# Designing a nanobody against Diphthamide biosynthesis protein 3

Target, Diphthamide biosynthesis protein 3: MQGSVEIEDFEYDEETGTYSYPCPCGDRFLITREDLENGEDVATCPSCSLILRVIYDQEQFMRDEVVAEPLPNKELVKC

Starting nanobody, numbered sequentially along the chain: QVKLEESGGGLVQAGGSLRLSCAASGSSHPIFNMGWFRQAPGKEREFVADILWHLDRPYYADSVKGRFTIYRDNYKNTVYLQMNSLKPEDTAVYYCNALFWGDSEAYWGQGTQVTVSS

Every structure and effect described here is a computed prediction, and none is confirmed by experiment.

## The CDR2 and CDR3 contacts

Q: Should I prioritize Asp50Ser + Phe100Trp when choosing which binders to make?

A: No, predicted binding falls far below that of the starting design, which remains the incumbent, the best design so far. Binder Asp50 in CDR2 only grazes target Gly3 and Ser4, and binder Phe100 in CDR3 brushes target Pro24. The mutant has no reliable placement on the target, a loss these light contacts do not explain.

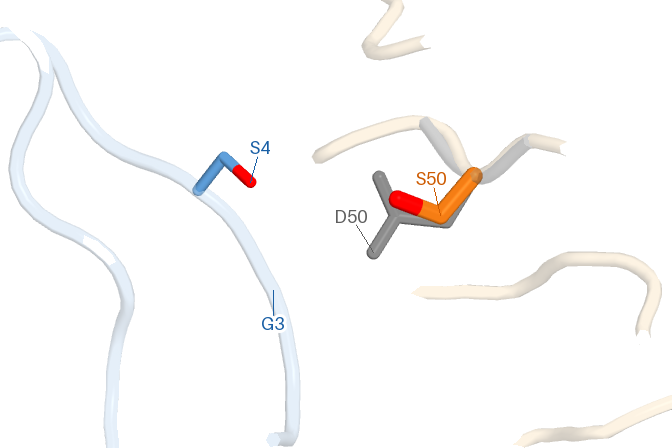
Asp50Ser overlaid on the incumbent's pose, with the old side chain gray, the new one orange, and target Gly3 and Ser4 blue. These views use one predicted model apiece and draw its polar contacts as dashes; the text counts only contacts that most of the models share.

Q: Following His54Leu + Trp101Phe, how does the binder compare with the incumbent?

A: It is predicted to bind much worse. Binder His54 in CDR2 hydrogen-bonds to target Tyr21, while binder Trp101 in CDR3 lies against target Pro22, Cys23 and Pro24. Leucine cannot form that bond and phenylalanine offers a smaller ring, so either change could be why the mutant finds no convincing fit.

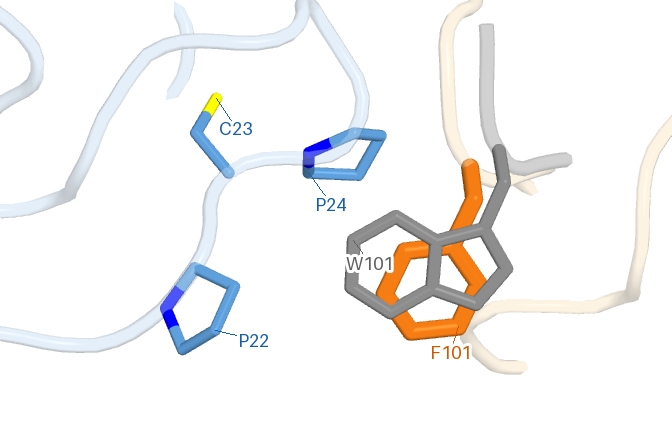
Trp101Phe overlaid on the incumbent's pose, with target Pro22, Cys23 and Pro24.

Q: Does the Leu99Tyr + Gly102Arg mutant show enhanced predicted affinity over the incumbent?

A: No, it is greatly diminished, and the binding mode is uncertain. In CDR3, binder Leu99 rests against target Gln2, Pro24 and Leu50, and binder Gly102 shares a backbone hydrogen bond with target Pro24. Tyrosine may crowd the site, or the loop may need glycine's flexibility.

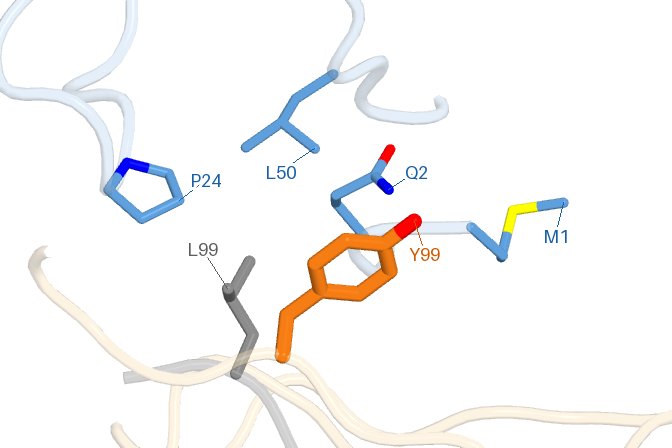
Leu99Tyr with target Met1, Gln2, Pro24 and Leu50.

Q: Should Tyr59Phe + Ala106Tyr be a priority for making?

A: No, modelled binding drops steeply, with no dependable pose. Binder Tyr59 in CDR2 covers target Ser4, Arg53 and Ile55, while binder Ala106 in CDR3 just reaches target Gln2. One change removes a hydroxyl and the other adds a bulky ring, and this mutant cannot separate their effects.

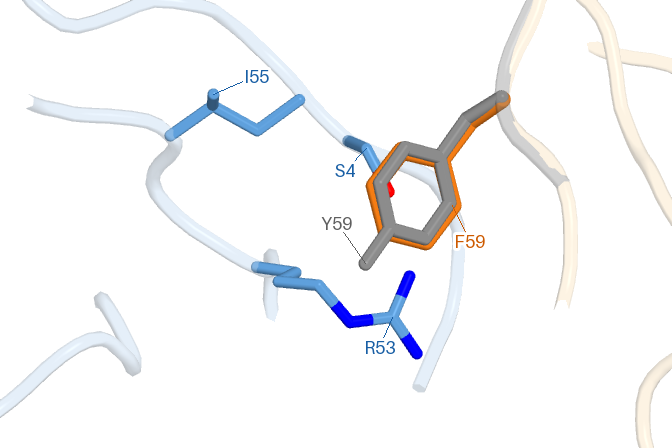
Tyr59Phe superimposed on the incumbent's pose, with target Ser4, Arg53 and Ile55.

Q: Following Asp50Gly alone, how does binding compare with the incumbent's?

A: It is computed to be far weaker. Binder Asp50 makes only faint contact with target Gly3 and Ser4, yet without its side chain the nanobody cannot be placed with confidence. The carboxylate may matter more than its contacts suggest, or glycine may loosen the base of CDR2.

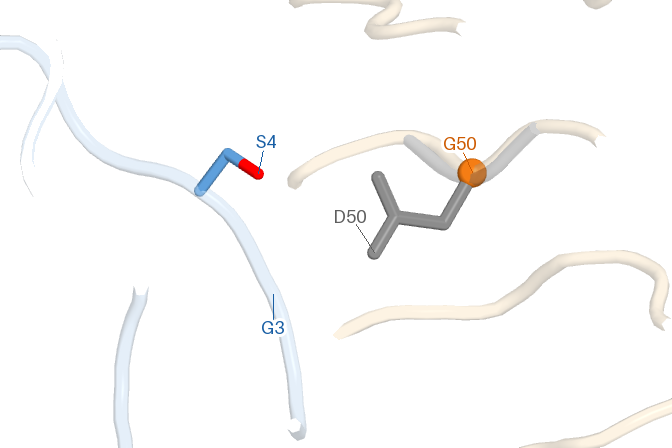
Asp50Gly overlaid on the incumbent's pose, with target Gly3 and Ser4.

Q: Does Asp50Leu + Gly102Glu enhance expected affinity over the incumbent?

A: No, expected affinity is much lower, and no clear pose emerges. Leucine puts a nonpolar group near target Gly3 and Ser4, and glutamate may distort the binder backbone that bonds to target Pro24. Every substitute so far at binder position 50 lacks the carboxylate, although here either change could be responsible.

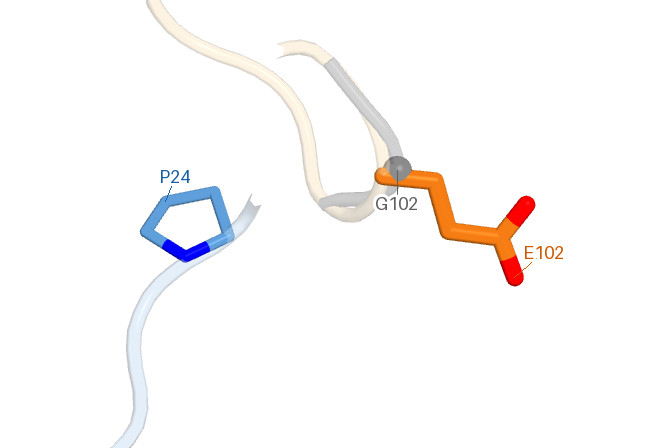
Gly102Glu superimposed on the incumbent's pose, with target Pro24.

Q: Should I put His54Trp ahead of the incumbent?

A: No, predicted binding falls sharply. Binder His54 hydrogen-bonds to target Tyr21, whereas tryptophan keeps no consistent contact with the target. A ring bearing a nitrogen seems insufficient: the bond probably depends on histidine's compact size and the position of its polar atoms.

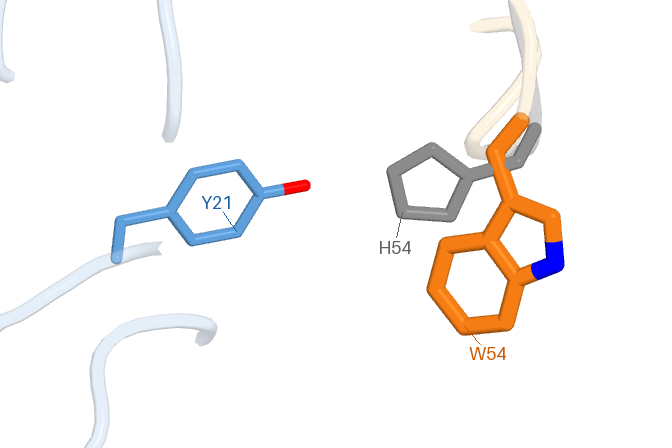
His54Trp with target Tyr21.

## The target's cysteine loops and N-terminal segment

Q: Following Ser104Leu, how does the binder compare with the incumbent?

A: It is expected to bind far worse. Binder Ser104 in CDR3 sits against target Cys48, and the leucine mutant has no trustworthy pose. A larger, nonpolar side chain may not fit beside this target loop.

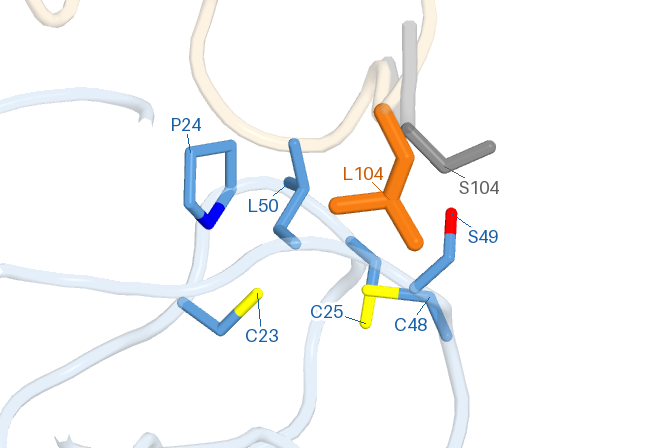
Ser104Leu overlaid on the incumbent's pose, with target Cys23, Pro24, Cys25, Cys48, Ser49 and Leu50.

Q: Does the Asn33Ala + Trp101Phe mutant have higher predicted affinity than the incumbent?

A: No, much lower, and its placement is unresolved. Binder Asn33 in CDR1 hydrogen-bonds to target Gln2, which an alanine side chain cannot do. Phenylalanine again shrinks the ring facing target Pro22, Cys23 and Pro24, but with another change alongside it, its own cost is unknown.

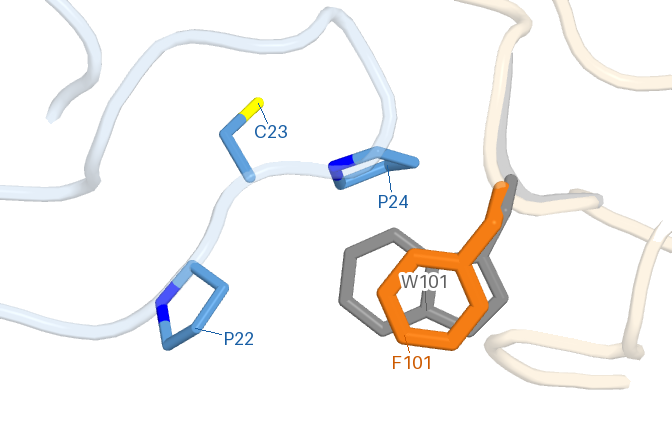
Trp101Phe with target Pro22, Cys23 and Pro24.

Q: Is Tyr59Leu + Ala106Ser worth prioritizing?

A: No, computed binding falls a long way, leaving no reliable pose. Leucine lacks the flat ring that binder Tyr59 lays across target Ser4, Arg53 and Ile55, and serine adds a hydroxyl near target Gln2. Losing the ring is a plausible cause, though neither change is isolated.

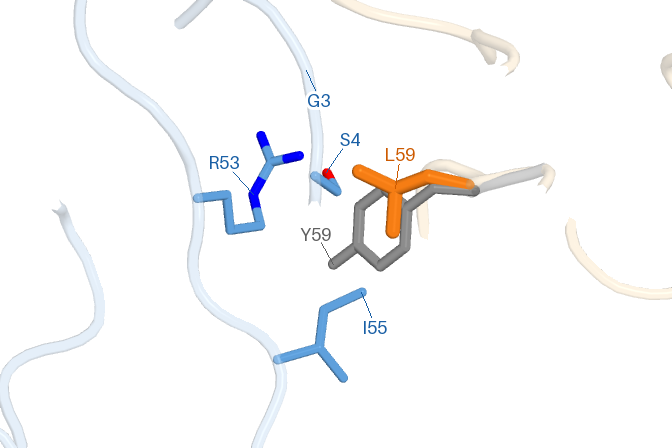
Tyr59Leu superimposed on the incumbent's pose, with target Gly3, Ser4, Arg53 and Ile55.

Q: With Trp101Tyr alone, how does binding compare with the incumbent's?

A: It is predicted to be much worse. Binder Trp101 spans target Pro22, Cys23 and Pro24, but tyrosine retains only Pro24. The hydrogen bond from binder His54 to target Tyr21 also disappears. Proline rings stack well on aromatic faces, and tryptophan's broad face may hold the nanobody where CDR2 can also engage.

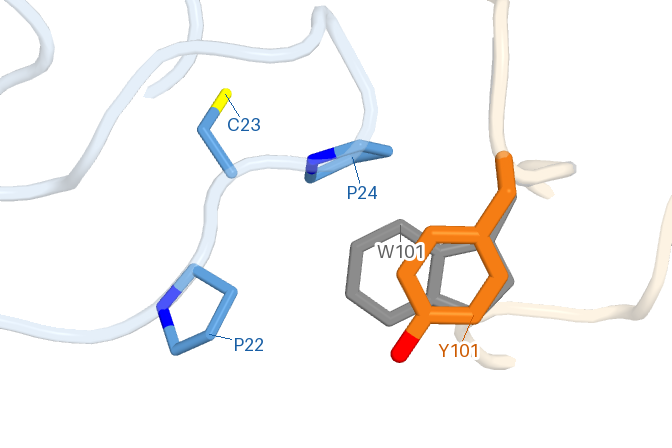
Trp101Tyr with target Pro22, Cys23 and Pro24.

Q: Does Phe32Arg + Leu52His improve on the incumbent's modelled affinity?

A: No, modelled affinity drops heavily, and the mutant has no well-defined pose. Binder Phe32 in CDR1 nestles against target Tyr21, Pro24 and Leu52, while the binder's own Leu52 in CDR2 meets target Val5. Both changes bring charged or polar groups to largely hydrophobic surfaces, which probably suit them poorly.

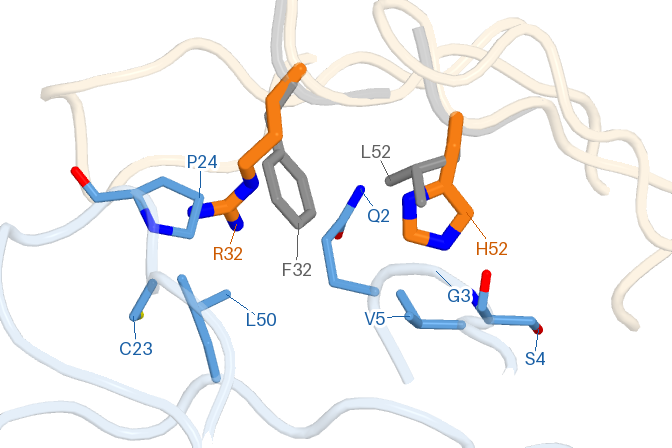
Phe32Arg + Leu52His overlaid on the incumbent's pose, with target Gln2, Gly3, Ser4, Val5, Cys23, Pro24 and Leu50.

Q: Should I prioritize Ala106Tyr on its own?

A: No, predicted binding falls severely. Binder Ala106 hardly meets target Gln2, yet tyrosine here leaves no credible pose, perhaps because it crowds the target's N-terminus or reshapes CDR3. This change alone could account for the result of Tyr59Phe + Ala106Tyr, so the value of the hydroxyl on binder Tyr59 remains open.

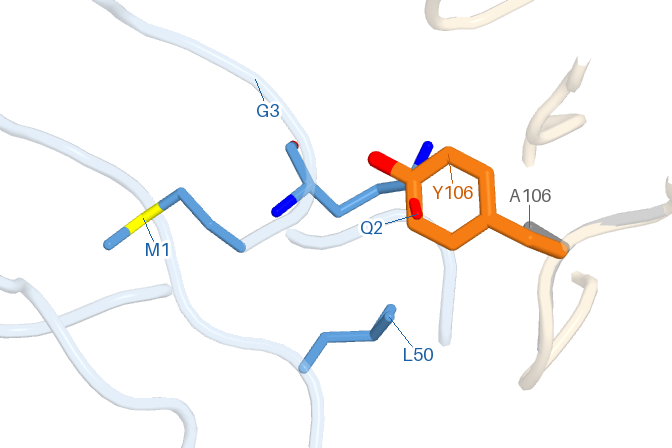
Ala106Tyr superimposed on the incumbent's pose, with target Met1, Gln2, Gly3 and Leu50.

Q: Following Asn33Phe + Ala106Asn, how does the binder compare with the incumbent?

A: It is computed to bind far worse. Binder position 33 trades its hydrogen bond to target Gln2 for packing against target Gly3, Ser4 and Val5, and binder Asn106 meets Gln2 more closely than alanine does. Binder Phe32, Phe37 and Asp50 gain packing with target Phe29, Met1 and Gly3, respectively. These gains do not explain the decline; the lost hydrogen bond may outweigh them.

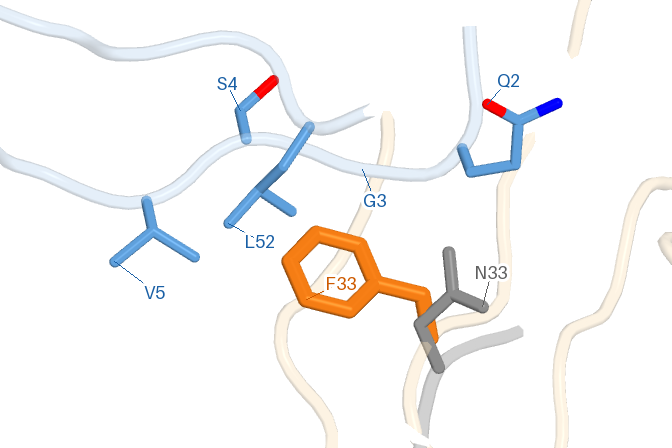
Asn33Phe with target Gln2, Gly3, Ser4, Val5 and Leu52.

Q: Does the Ser104Met mutant show enhanced predicted affinity over the incumbent?

A: No, it is strongly diminished. Where binder Ser104 fits against target Cys48, methionine yields no dependable complex. Flexible methionine fares like branched leucine, which suggests that the position needs serine's small size, its polarity, or both.

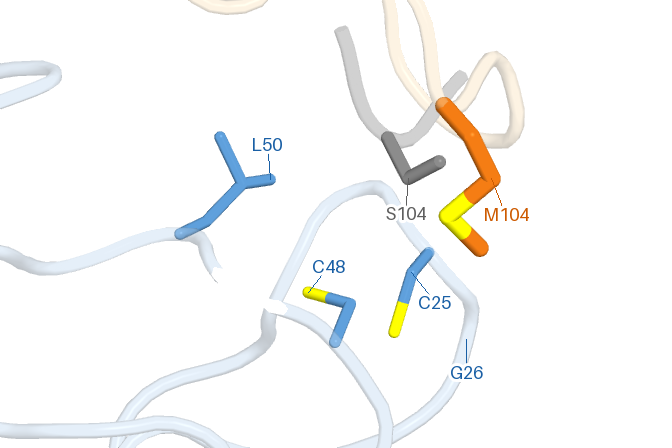
Ser104Met overlaid on the incumbent's pose, with target Cys25, Gly26, Cys48 and Leu50.

## Charged and nonpolar patches on the target's strands

Q: Should I favor Tyr59Lys + Asp103Leu when choosing what to make?

A: No, expected binding falls greatly, and the pose is uncertain. Lysine replaces the ring of binder Tyr59 with a positive charge near target Arg53, which may repel it. Binder Asp103 in CDR3 only skims target Pro24, Cys25 and Leu50, but replacing it could also contribute.

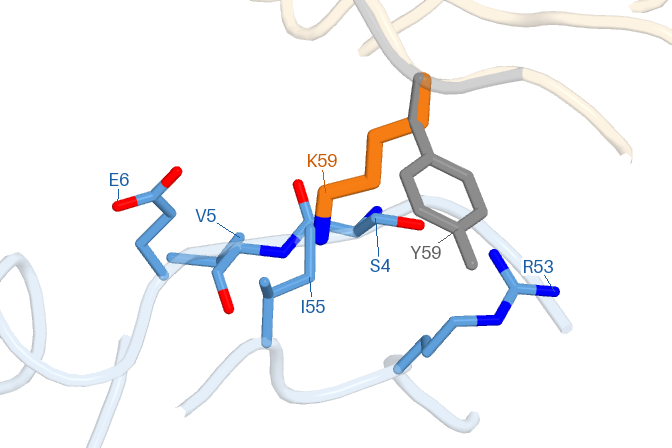
Tyr59Lys superimposed on the incumbent's pose, with target Ser4, Val5, Glu6, Arg53 and Ile55.

Q: Following Arg57Lys + Leu99Ala, how does the binder compare with the incumbent?

A: It is predicted to bind better and becomes the incumbent, carrying both changes forward. In CDR2, binder Lys57 keeps arginine's salt bridges to target Glu6 and Asp9. Binder Ala99 still touches target Gln2 but gives up Pro24 and Leu50.

Meanwhile, binder Asp50 now packs against target Gly3 and hydrogen-bonds to the backbone and side chain of target Ser4. A smaller residue at binder position 99 may let the target's N-terminal segment settle closer, although neither change can be credited alone.

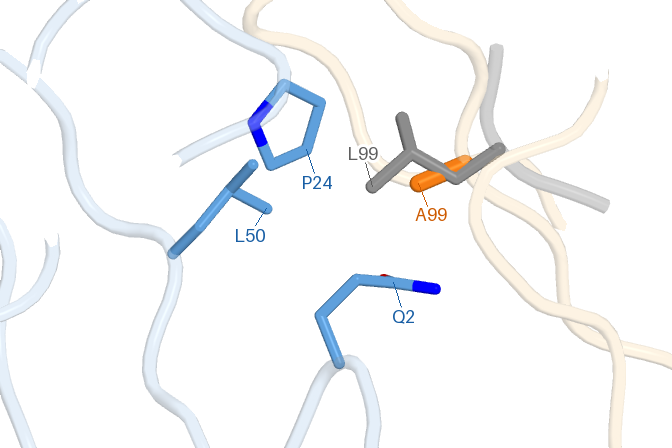
Leu99Ala with target Gln2, Pro24 and Leu50.

Q: Does adding Phe32Val enhance modelled affinity over this incumbent?

A: No, modelled affinity is far lower, and the change is dropped. Binder Phe32 reaches target Tyr21, Pro24 and Leu52, whereas the valine mutant cannot be placed reliably. Valine is hydrophobic too, so this patch probably needs the reach and flat face of a ring.

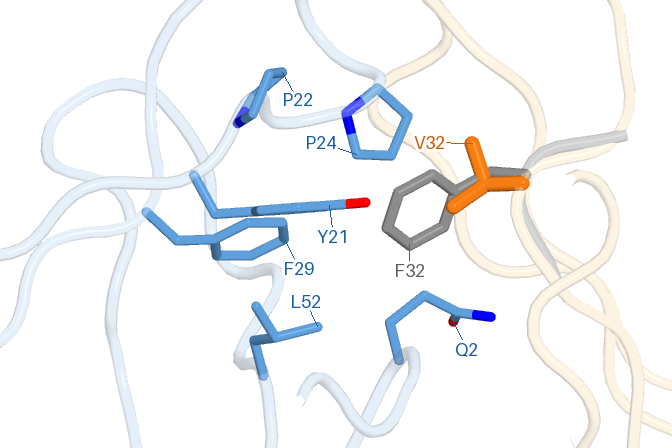
Phe32Val overlaid on the incumbent's pose, with target Gln2, Tyr21, Pro22, Pro24, Phe29 and Leu52.

Q: Should I prioritize adding Leu52Met to the incumbent?

A: Yes, predicted binding rises, and the change is kept. Binder Leu52 rests on target Val5, while methionine extends along target Gly3, Ser4 and Val5. Its unbranched chain may follow this segment more closely while staying nonpolar. Binder Phe32 also exchanges its contact with target Leu52 for target Phe29.

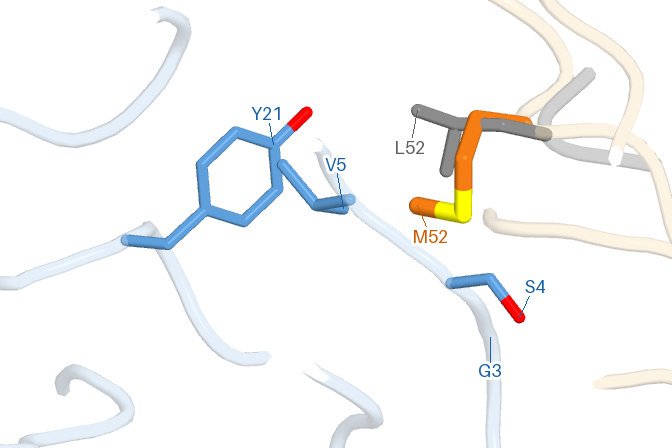
Leu52Met with target Gly3, Ser4, Val5 and Tyr21.

## The whole interface

The best design overall carries Leu52Met + Arg57Lys + Leu99Ala. It is predicted to bind better than the starting nanobody, and its interface is modelled with confidence.

Final nanobody: QVKLEESGGGLVQAGGSLRLSCAASGSSHPIFNMGWFRQAPGKEREFVADIMWHLDKPYYADSVKGRFTIYRDNYKNTVYLQMNSLKPEDTAVYYCNAAFWGDSEAYWGQGTQVTVSS

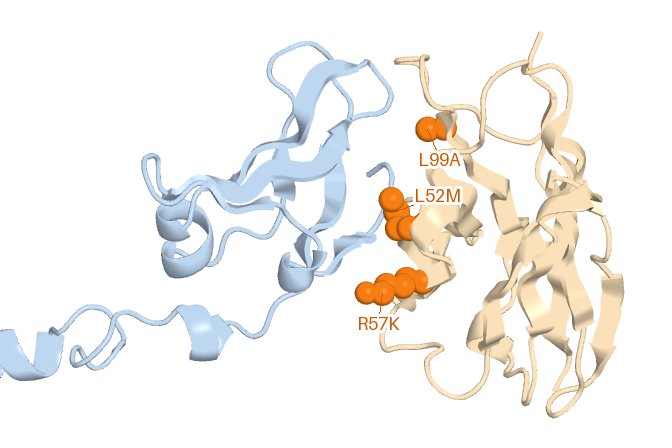
The final complex, with the target pale blue, the binder pale orange, and the side chains changed by Leu52Met + Arg57Lys + Leu99Ala as orange spheres.

Along the target's N-terminal segment, the predictions favor compact hydrogen-bonding side chains: binder Asn33 and Asn97 for target Gln2, and binder Asp50 for target Ser4. They also favor flexible, nonpolar Met52 on the binder, along target Gly3 to Val5. A positive charge at binder position 57 pairs with target Glu6 and Asp9, and lysine there is favored together with a small Ala99.

Around target Pro24, the predictions favor broad aromatic rings at binder Phe32 and Trp101, with backbone hydrogen bonds from binder Gly102 and Asp103. Binder Tyr59 covers target Ser4, Arg53 and Ile55, joined at Arg53 by the nanobody's framework Phe47. Binder His54 also looks worth retaining, although its bond to target Tyr21 is not among the final contacts.

On the binder, single changes argue against smaller side chains at 32 and 101, glycine at 50, tryptophan at 54, larger nonpolar residues at 104 and tyrosine at 106. The case for keeping Asn33, Tyr59 and Gly102 is less certain because it rests on paired changes. Overall, the predictions favor modest adjustments of fit that preserve the aromatic contacts, hydrogen bonds and charge pairing.